# Substitutions in a minibinder against a bacterial DUF99 family protein

The starting design is a 64-residue minibinder with four helices, set against a bacterial DUF99 family protein. Nothing here was made or assayed: all structures and binding effects are computed.

Target sequence: MARRWSHVAGFDDAPFPRSHRGDVLVVGAVYAGRCLAGVLSGAVRRDGRNSTAVLIRLVGESRFRPHLHAVLLQGIAFAGFNVVDLRALHEGLRLPVLVVARRRPDLAAIRRALLLRVGGGKRKWSLIQDAGPMEPVAGLHVQRAGLSLEEAAALIRATTWNGALPEPLRTAHLIAGGIATGESRHRA

Starting binder: MKYTKEEIRKIFEDSPYYDYVYKAFMGQIYDPEEYFPSEEDYREFKYLMSEGSDEELVEFLLRN

Here is the predicted structure of the unmutated complex.
């Protein structure tokens, strides 16, 4: 049994209509080895600033917290531009945190989109920069807090069974999408 | 420049290209053809977001 990376939670947000301005569903899938041990859910504000606090509460107040080895995030932002403060998340949880992207983000486009926004865009851009460089590892791109690049590679390999993404992230994505697309009176 | 920053922001947010930047930010871009009618529009938008002036970007967004 791989004790260091066996208990891992992965988080993703649900799709939402472009016109939506309120809260967006966030789902966490909690794994114990290869077993889906539980699911966490919460809400973050579309383009808001509460994702870090919500994630700290969801993980930190859950019954799973004492057993978790790491947290995985599907990108550094939720619900559009609700940017995670990676360092604060790591410090608040006292857990390794790995931000995962399948493809290299277009940082120039992201920076411009954030700086076009009045008010919070400069802060959000600084949070992305403070999270550190996007590092290629194990076929993915990562930002990390509380673990080395070699440890990030091991974490990804220990949790990836179906394609390119770690299973906690894949499962969180499926659950969030299934809940969101099942809201209408017809199938998506 | 004939637009305020807030006007530019709203033009950008109301455009179909806003969602592309959101997905690019997350690193989950599967197919740019889902957001652009042509590869030329994709290349122009990408160039303008990286290198173009606010005026050039606005003219592109309002045209499309």
């Amino acid at each position: 049994m791989a004790r260091r990376w066996s208990h891992v939670a992965g988080f993703d947000d649900a799709p939402f209509p472009r016109s939506h301005r309120g809260d967006v569903l966030v789902v966490g899938a909690v794994y114990a080895g290869r077993c889906l041990a539980g699911v966490l859910s919460g809400a973050v504000r579309r383009d808001g600033r509460n994702s870090t606090a919500v994630l700290i509460r969801l993980v930190g107040e859950s019954r799973f917290r004492p057993h978790l080895h790491a947290v995985l995030l599907q990108g550094i932002a939720f619900a559009g531009f609700n940017v995670v403060d990676l360092r604060a998340l790591h410090e608040g949880l006292r857990l390794p945190v790995l931000v995962v992207a399948r493809r290299r983000p277009d940082l120039a486009a992201i920076r411009r989109a954030l700086l076009l926004r009045v008010g919070g865009g400069k802060r959000k851009w600084s949070l992305i920069q403070d999270a550190g460089p996007m590092e290629p590892v194990a076929g993915l791109h990562v930002q990390r807090a509380g673990l080395s690049l070699e440890e990030a590679a091991a974490l990804i390999r220990a949790t990836t069974w179906n394609g390119a993404l770690p299973e906690p992230l894949r499962t969180a994505h499926l659950i969030a999408g299934g809940i969101a697309t099942g809201e209408s009176r017809h199938r998506a | 420049m004939k637009y305020t920053k807030e006007e530019i922001r709203k033009i950008f947010e109301d455009s179909p290209y806003y969602d592309y930047v959101y997905k690019a930010f997350m690193g989950q871009i599967y197919d740019p053809e889902e957001y652009f009618p042509s590869e030329e529009d994709y290349r122009e938008f990408k160039y303008l977001m990286s290198e173009g002036s606010d005026e050039e970007l606005v003219e592109f967004l309002l045209r499309n």

The binder's first helix lies against target Leu116 and Arg117. Its second sets Phe25 among hydrophobic target residues, and the following loop pairs with the backbone of target Arg102 and Arg103. The stretch from the third helix into the fourth gathers around target Arg112.

Each candidate alters the binder and is compared with the reference, the best design so far, initially the starting one.

## Lys46Trp

Lys46, in the binder's third helix, only grazes target Asp106. What does Lys46Trp do?

Predicted binding is about unchanged, and the substitution is not kept. Tryptophan rests on target Ala109, but the binder shifts and its Glu13 loses a salt bridge to target Arg117. Gains and losses may cancel.

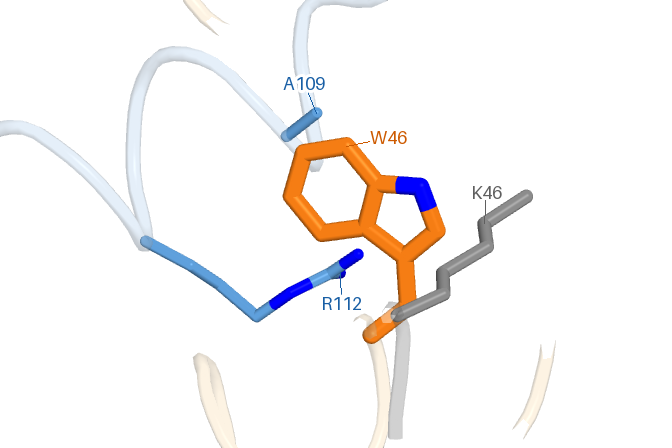
Lys46Trp near target Ala109 and Arg112, with the old binder overlaid on the new pose, the old side chain gray, the new one orange and target residues blue. Each close-up shows one of several predicted models, with close polar atoms joined by dashes; the discussion ignores those that don't recur across predictions.

## Gly27Ile

The binder's loop residue Gly27 hydrogen-bonds with target Arg102 and Arg103, backbone to backbone. How does Gly27Ile fare?

It comes out behind in the prediction and is dropped. No reliable pose emerges, so the reason is tentative: a branched side chain may crowd this close pairing.

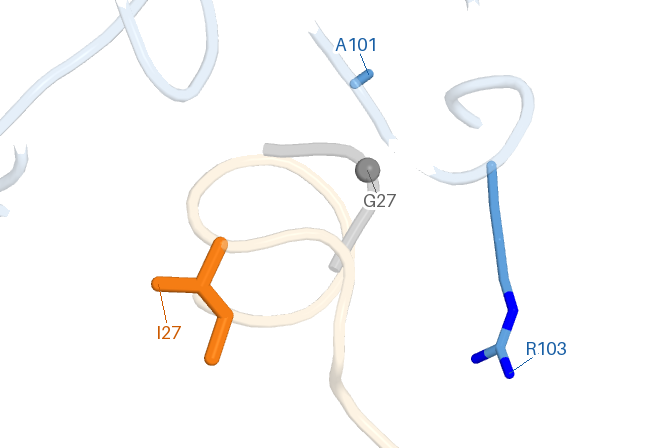
Gly27Ile overlaid on the earlier design's pose, near target Ala101 and Arg103.

## Arg9Met

In the binder's first helix, Arg9 lies against target Leu116 and Arg117. What follows from Arg9Met?

The prediction hardly moves, so the reference stands. Methionine touches the same residues, suggesting that a long side chain serves here with or without charge.

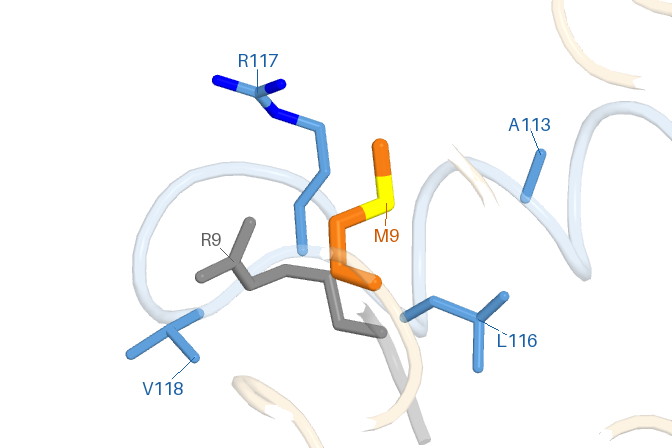
Arg9Met beside target Ala113, Leu116, Arg117 and Val118.

## Gly52Ser

Gly52, in the loop after the binder's third helix, hydrogen-bonds through its backbone to target Arg112. What about Gly52Ser?

This candidate is a poorer predicted binder and is set aside. Its placement is too uncertain to read contacts from, though the turn may need a backbone shape that glycine adopts most easily.

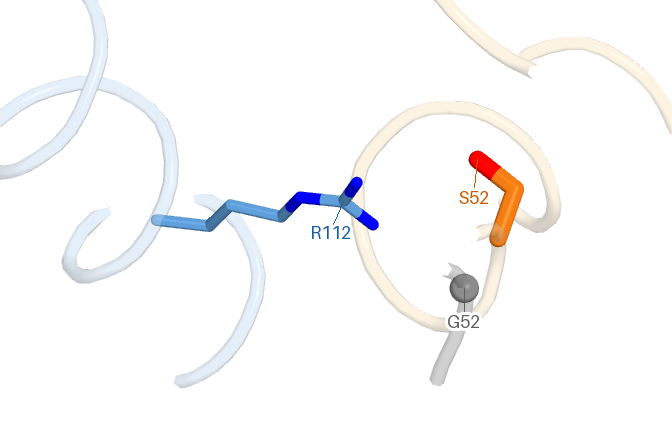
Gly52Ser near target Arg112.

## Ile29Pro

The backbone of binder loop residue Ile29 hydrogen-bonds to target Arg103. How does Ile29Pro compare?

It is level with the reference in the prediction and is not adopted. Proline gives up that bond and touches target Ala188, while binder Asp19 gains a salt bridge to target Arg46, perhaps compensating.

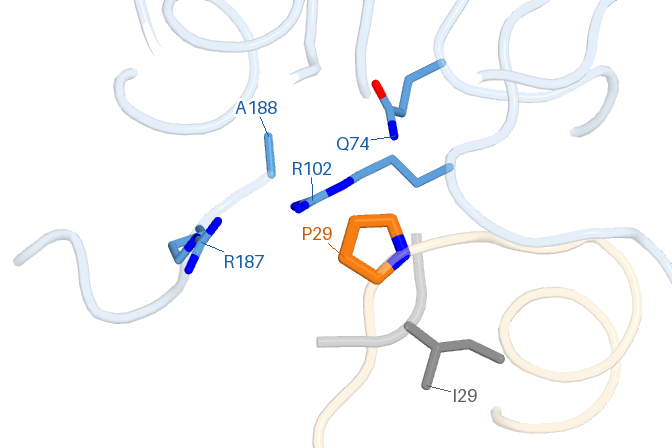
Ile29Pro near target Gln74, Arg102, Arg187 and Ala188, with the old binder overlaid on the new pose.

## Ile8Thr/Ser15Trp

Ile8, in the binder's first helix, brushes target Leu116, and Ser15, in the next loop, makes a backbone hydrogen bond to target Arg18. What does Ile8Thr/Ser15Trp bring?

Predicted binding stays much the same, and neither is kept. Threonine skims target Arg117, and tryptophan finds no lasting partner. The old contacts seem dispensable here, though opposing effects could be hidden.

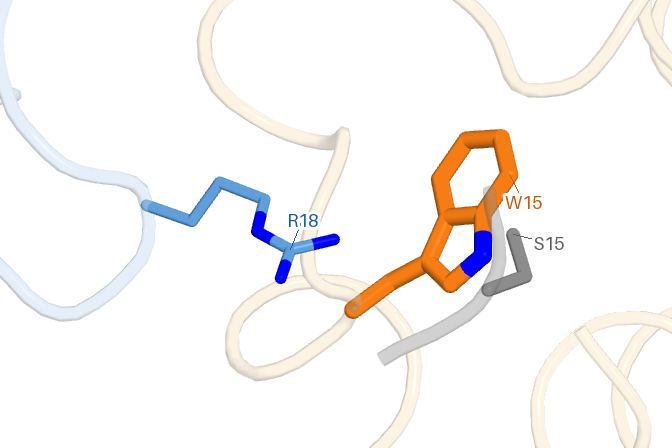
Ser15Trp near target Arg18.

## Met26Lys

Met26, in the binder's second helix, makes only glancing contact with target Gln74, Gly75, Ala77 and Ala101. What happens with Met26Lys?

It is predicted to stabilize the complex greatly and becomes the reference. Lysine forms salt bridges with target Asp12 and Asp13 and hydrogen-bonds to the backbone of target Gln74 and Ala77. Carboxylates and backbone oxygens suit a positive amine, so lysine probably satisfies a polar pocket that methionine could not.

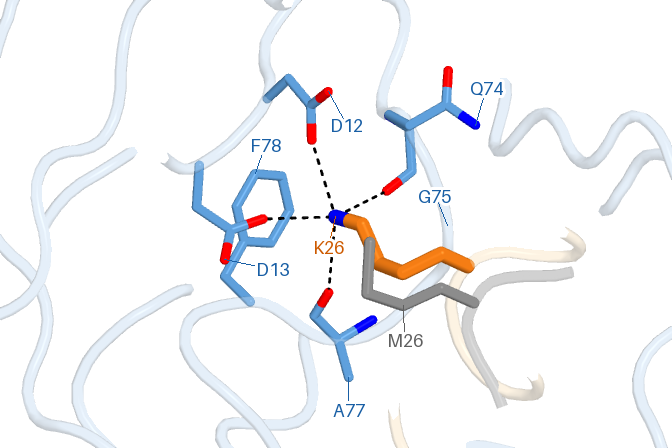
Met26Lys among target Asp12, Asp13, Gln74, Gly75, Ala77 and Phe78.

## Ala24Gln

On the same binder helix, Ala24 touches target Ile110. What does Ala24Gln change?

The candidate comes out ahead in the prediction and is carried forward. Glutamine still meets target Ile110, but also lies along target Asp106 and hydrogen-bonds to its backbone. The likely benefit is added reach with a polar tip.

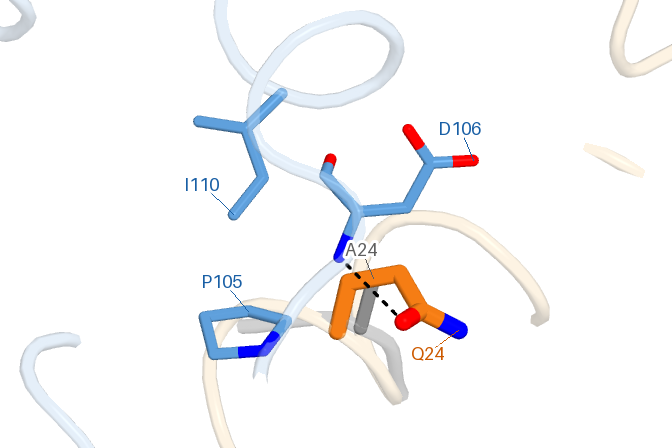
Ala24Gln beside target Pro105, Asp106 and Ile110.

## Phe25Leu

Phe25, also in the binder's second helix, nestles against target Ala77, Phe81, Ile110, Leu114 and Ile128, and pairs with the backbone of target Ile76. How does Phe25Leu do?

It is a poorer predicted binder, so phenylalanine stays. Leucine keeps the backbone bond but no longer reaches target Leu114 or Ile128. Its short, branched shape may fit this hydrophobic pocket less well.

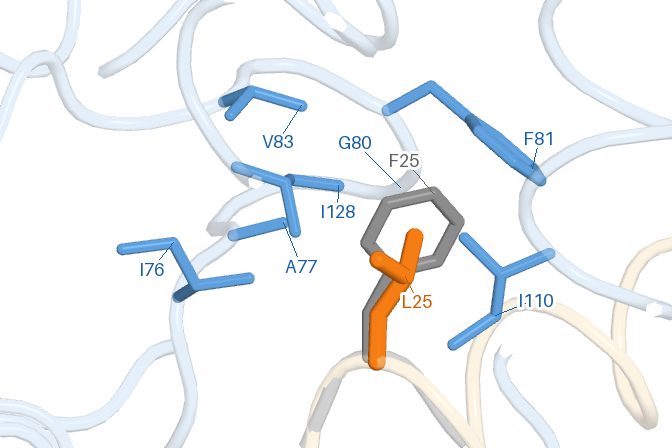
Phe25Leu among target Ile76, Ala77, Phe81, Val83, Ile110 and Ile128.

## Gln24Lys/Gln28Phe

Binder Gln24 bonds to the backbone of target Asp106 and touches Ile110, while Gln28, in the following loop, rests on target Gln74 and Ala188. What comes of Gln24Lys/Gln28Phe?

The pair falls far behind in the prediction and is discarded. Lysine still touches target Asp106 but loses the hydrogen bond and the Ile110 contact, while phenylalanine adds contact with target His173. Either the losses or the added bulk could be responsible.

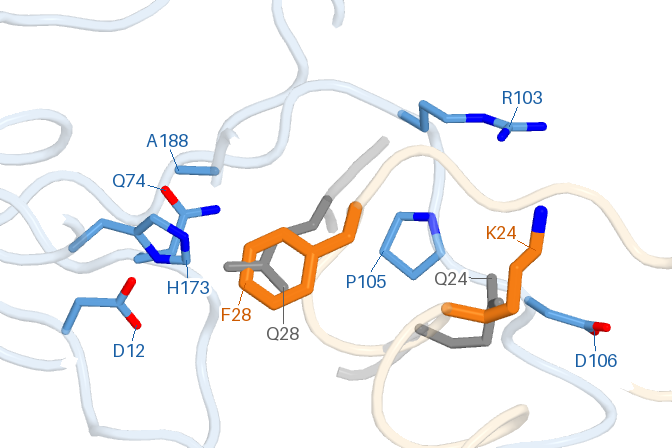
Gln24Lys/Gln28Phe near target Gln74, Arg103, Asp106, His173 and Ala188.

## Asp54Gly

Asp54, in the binder's fourth helix, forms a salt bridge with target Arg112. What is the effect of Asp54Gly?

It is predicted to destabilize the complex severely and is not retained. Glycine scarcely reaches the arginine. Losing the charge pair is the likely cause, and glycine may also loosen the helix.

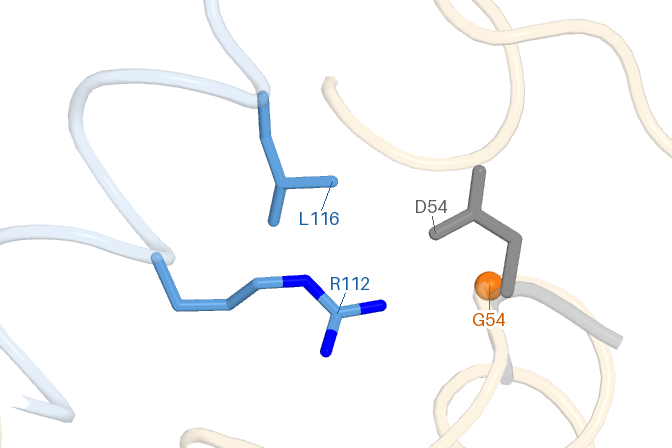
Asp54Gly near target Arg112 and Leu116.

## Tyr30Leu

The binder's loop residue Tyr30 lies against target Arg103. Where does Tyr30Leu land?

It lands far behind in the prediction, leaving the reference in place. Leucine holds no consistent contact with the target. A flat aromatic ring probably offers arginine a surface that leucine cannot.

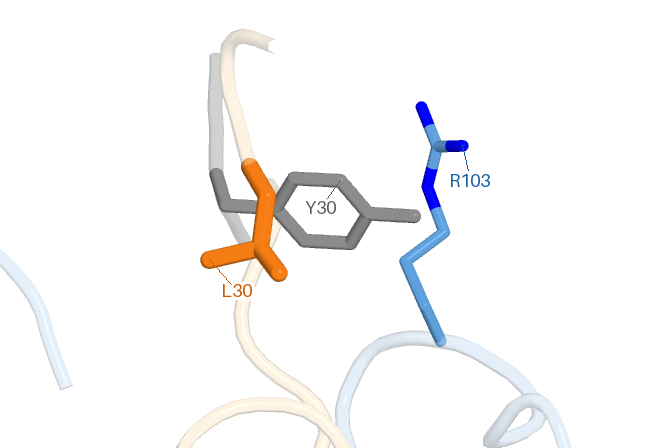
Tyr30Leu near target Arg103.

## Tyr18Phe/Leu62Asn

Tyr18, in the binder's second helix, touches target Arg18, Arg46 and Phe81 and hydrogen-bonds to target Arg46 and Asp47. Leu62, in the fourth, has no regular target contact. What does Tyr18Phe/Leu62Asn yield?

The result is a better predicted binder, and both substitutions enter the reference. Phenylalanine stays against target Arg18 and Phe81 without the hydrogen bonds, while binder Tyr22 gains one to target Arg46. Asparagine remains off the interface. The hydroxyl seems expendable, but neither substitution can be credited alone.

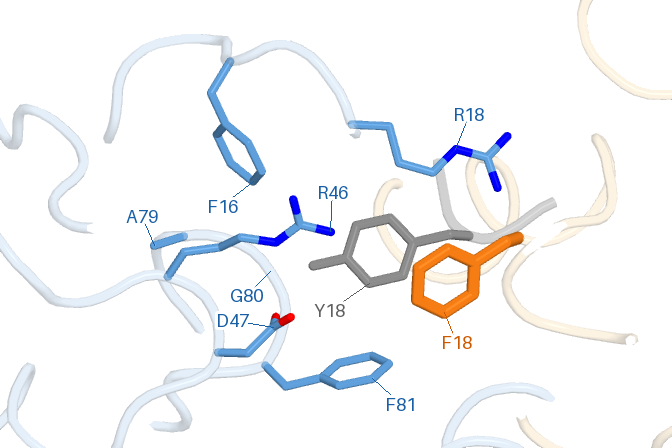
Tyr18Phe near target Phe16, Arg18, Arg46, Asp47 and Phe81.

## Lys46Trp

In the present reference, binder Lys46 forms a salt bridge with target Asp106. What does Lys46Trp do in this setting?

A large destabilization of the complex is predicted, so lysine stays. Tryptophan again settles on target Ala109 and the binder shifts, with its Ile8 and Arg9 leaving target Leu116. A formerly neutral substitution probably costs more now because there is a salt bridge to lose.

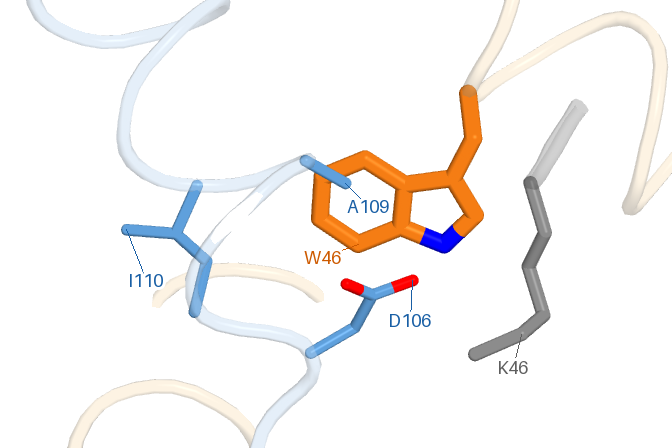
Lys46Trp beside target Asp106, Ala109 and Ile110.

## Phe25Met

Binder Phe25 now contacts target Ala77, Phe81, Ile110 and Leu114, its backbone still paired with target Ile76. How does Phe25Met fare?

It comes out ahead in the prediction and becomes the reference. Methionine keeps the backbone bond and fits against target Ile76, Ala77, Phe81 and Ile110, while binder Val21 gains contact with target Phe81 and Ile110. Like leucine, it misses target Leu114, so depth alone cannot explain both results. Its flexible, unbranched chain may follow the pocket better.

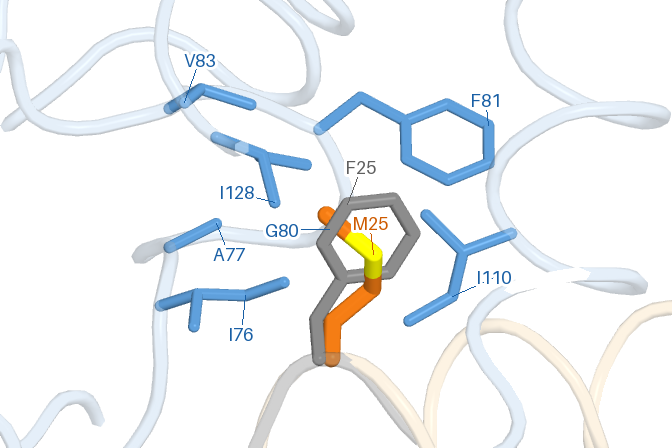
Phe25Met among target Ile76, Ala77, Phe81, Val83, Ile110 and Ile128.

## Ser15Glu

Binder Ser15 still hydrogen-bonds through its backbone to target Arg18. What happens with Ser15Glu?

This is a much poorer predicted binder and is left behind. Glutamate hardly meets the arginine, despite their opposite charges. The bond also vanished in Ile8Thr/Ser15Trp without a predicted penalty, so the contacts do not fully explain this drop.

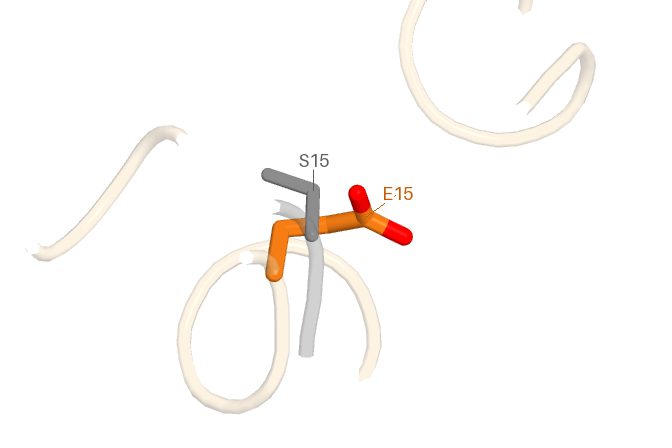
Ser15Glu, with no target residue close enough to draw.

## Lys26Pro

Binder Lys26 pairs with target Asp12 and Asp13 and bonds to the backbone of target Gln74 and Ala77. What results from Lys26Pro?

It is predicted to destabilize the complex, and lysine is retained. Proline keeps only a backbone hydrogen bond to target Gln74. The pocket's aspartates lose their partner, a likely cause, and proline may also strain the helix.

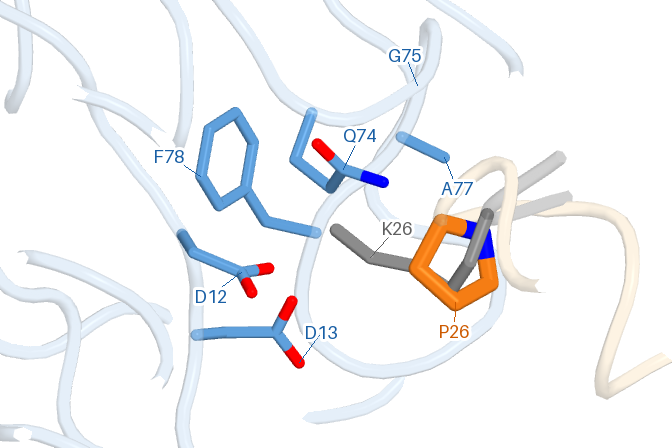
Lys26Pro among target Asp12, Asp13, Gln74, Gly75, Ala77 and Phe78.

## Ile29Met

Binder Ile29 now rests on target Arg102 and Arg103. What difference does Ile29Met make?

Little changes in the prediction, and the reference holds. Methionine adds contact with target Arg187 and a backbone bond with target Ala188, but binder Gly27 loses its bond to target Arg103. As with proline, the trade appears even.

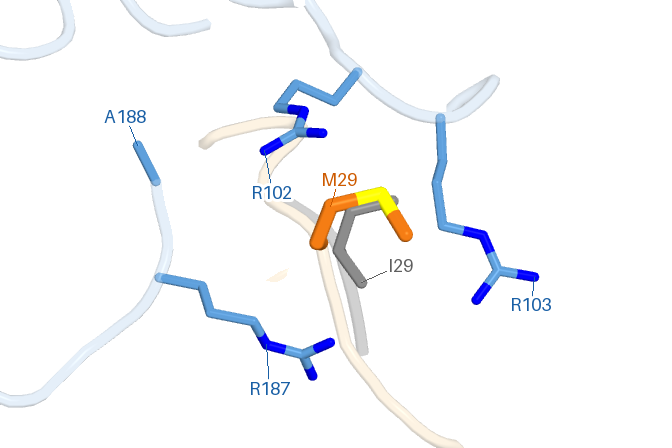
Ile29Met near target Arg102, Arg103, Arg187 and Ala188.

## The resulting design

The best design carries Tyr18Phe/Ala24Gln/Phe25Met/Met26Lys/Leu62Asn. It is a far better predicted binder than the start, and its interface is modelled with confidence.

Final binder: MKYTKEEIRKIFEDSPYFDYVYKQMKGQIYDPEEYFPSEEDYREFKYLMSEGSDEELVEFLNRN

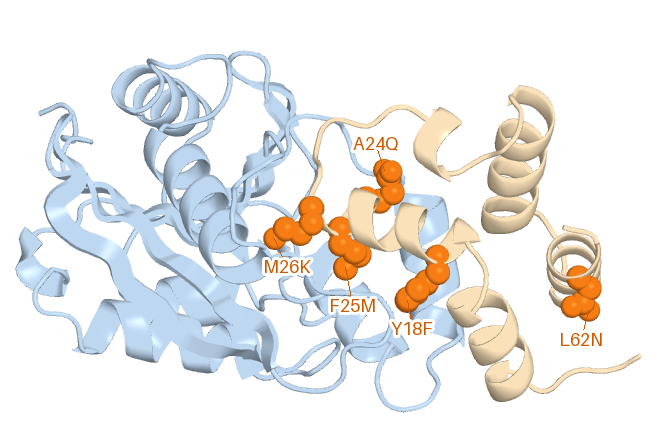
The whole final complex, with the target pale blue, the binder pale orange and side chains that differ from the start as orange spheres.

## What does this target want from a binder?

The predictions favor a second helix matched to neighboring polar and hydrophobic sites. Binder position 26 wants lysine for target Asp12 and Asp13. Position 25 does best with flexible methionine against target Ile76, Ala77, Phe81 and Ile110, and position 24 with glutamine reaching the backbone of target Asp106. Phenylalanine suits position 18, though it was tested only alongside Leu62Asn.

Around that core, they favor aromatic Tyr30 on target Arg103, acidic Asp54 opposite target Arg112, and Lys46 where it can pair with target Asp106. Binder positions 9 and 29 appear more tolerant.

The models argue against replacing the binder's loop glycines 27 and 52, and against glutamate at 15, leucine at 25 or 30, proline at 26, and Gln24Lys/Gln28Phe together. They also suggest rechecking neutral substitutions as a design changes, since the residue replaced may have gained a partner.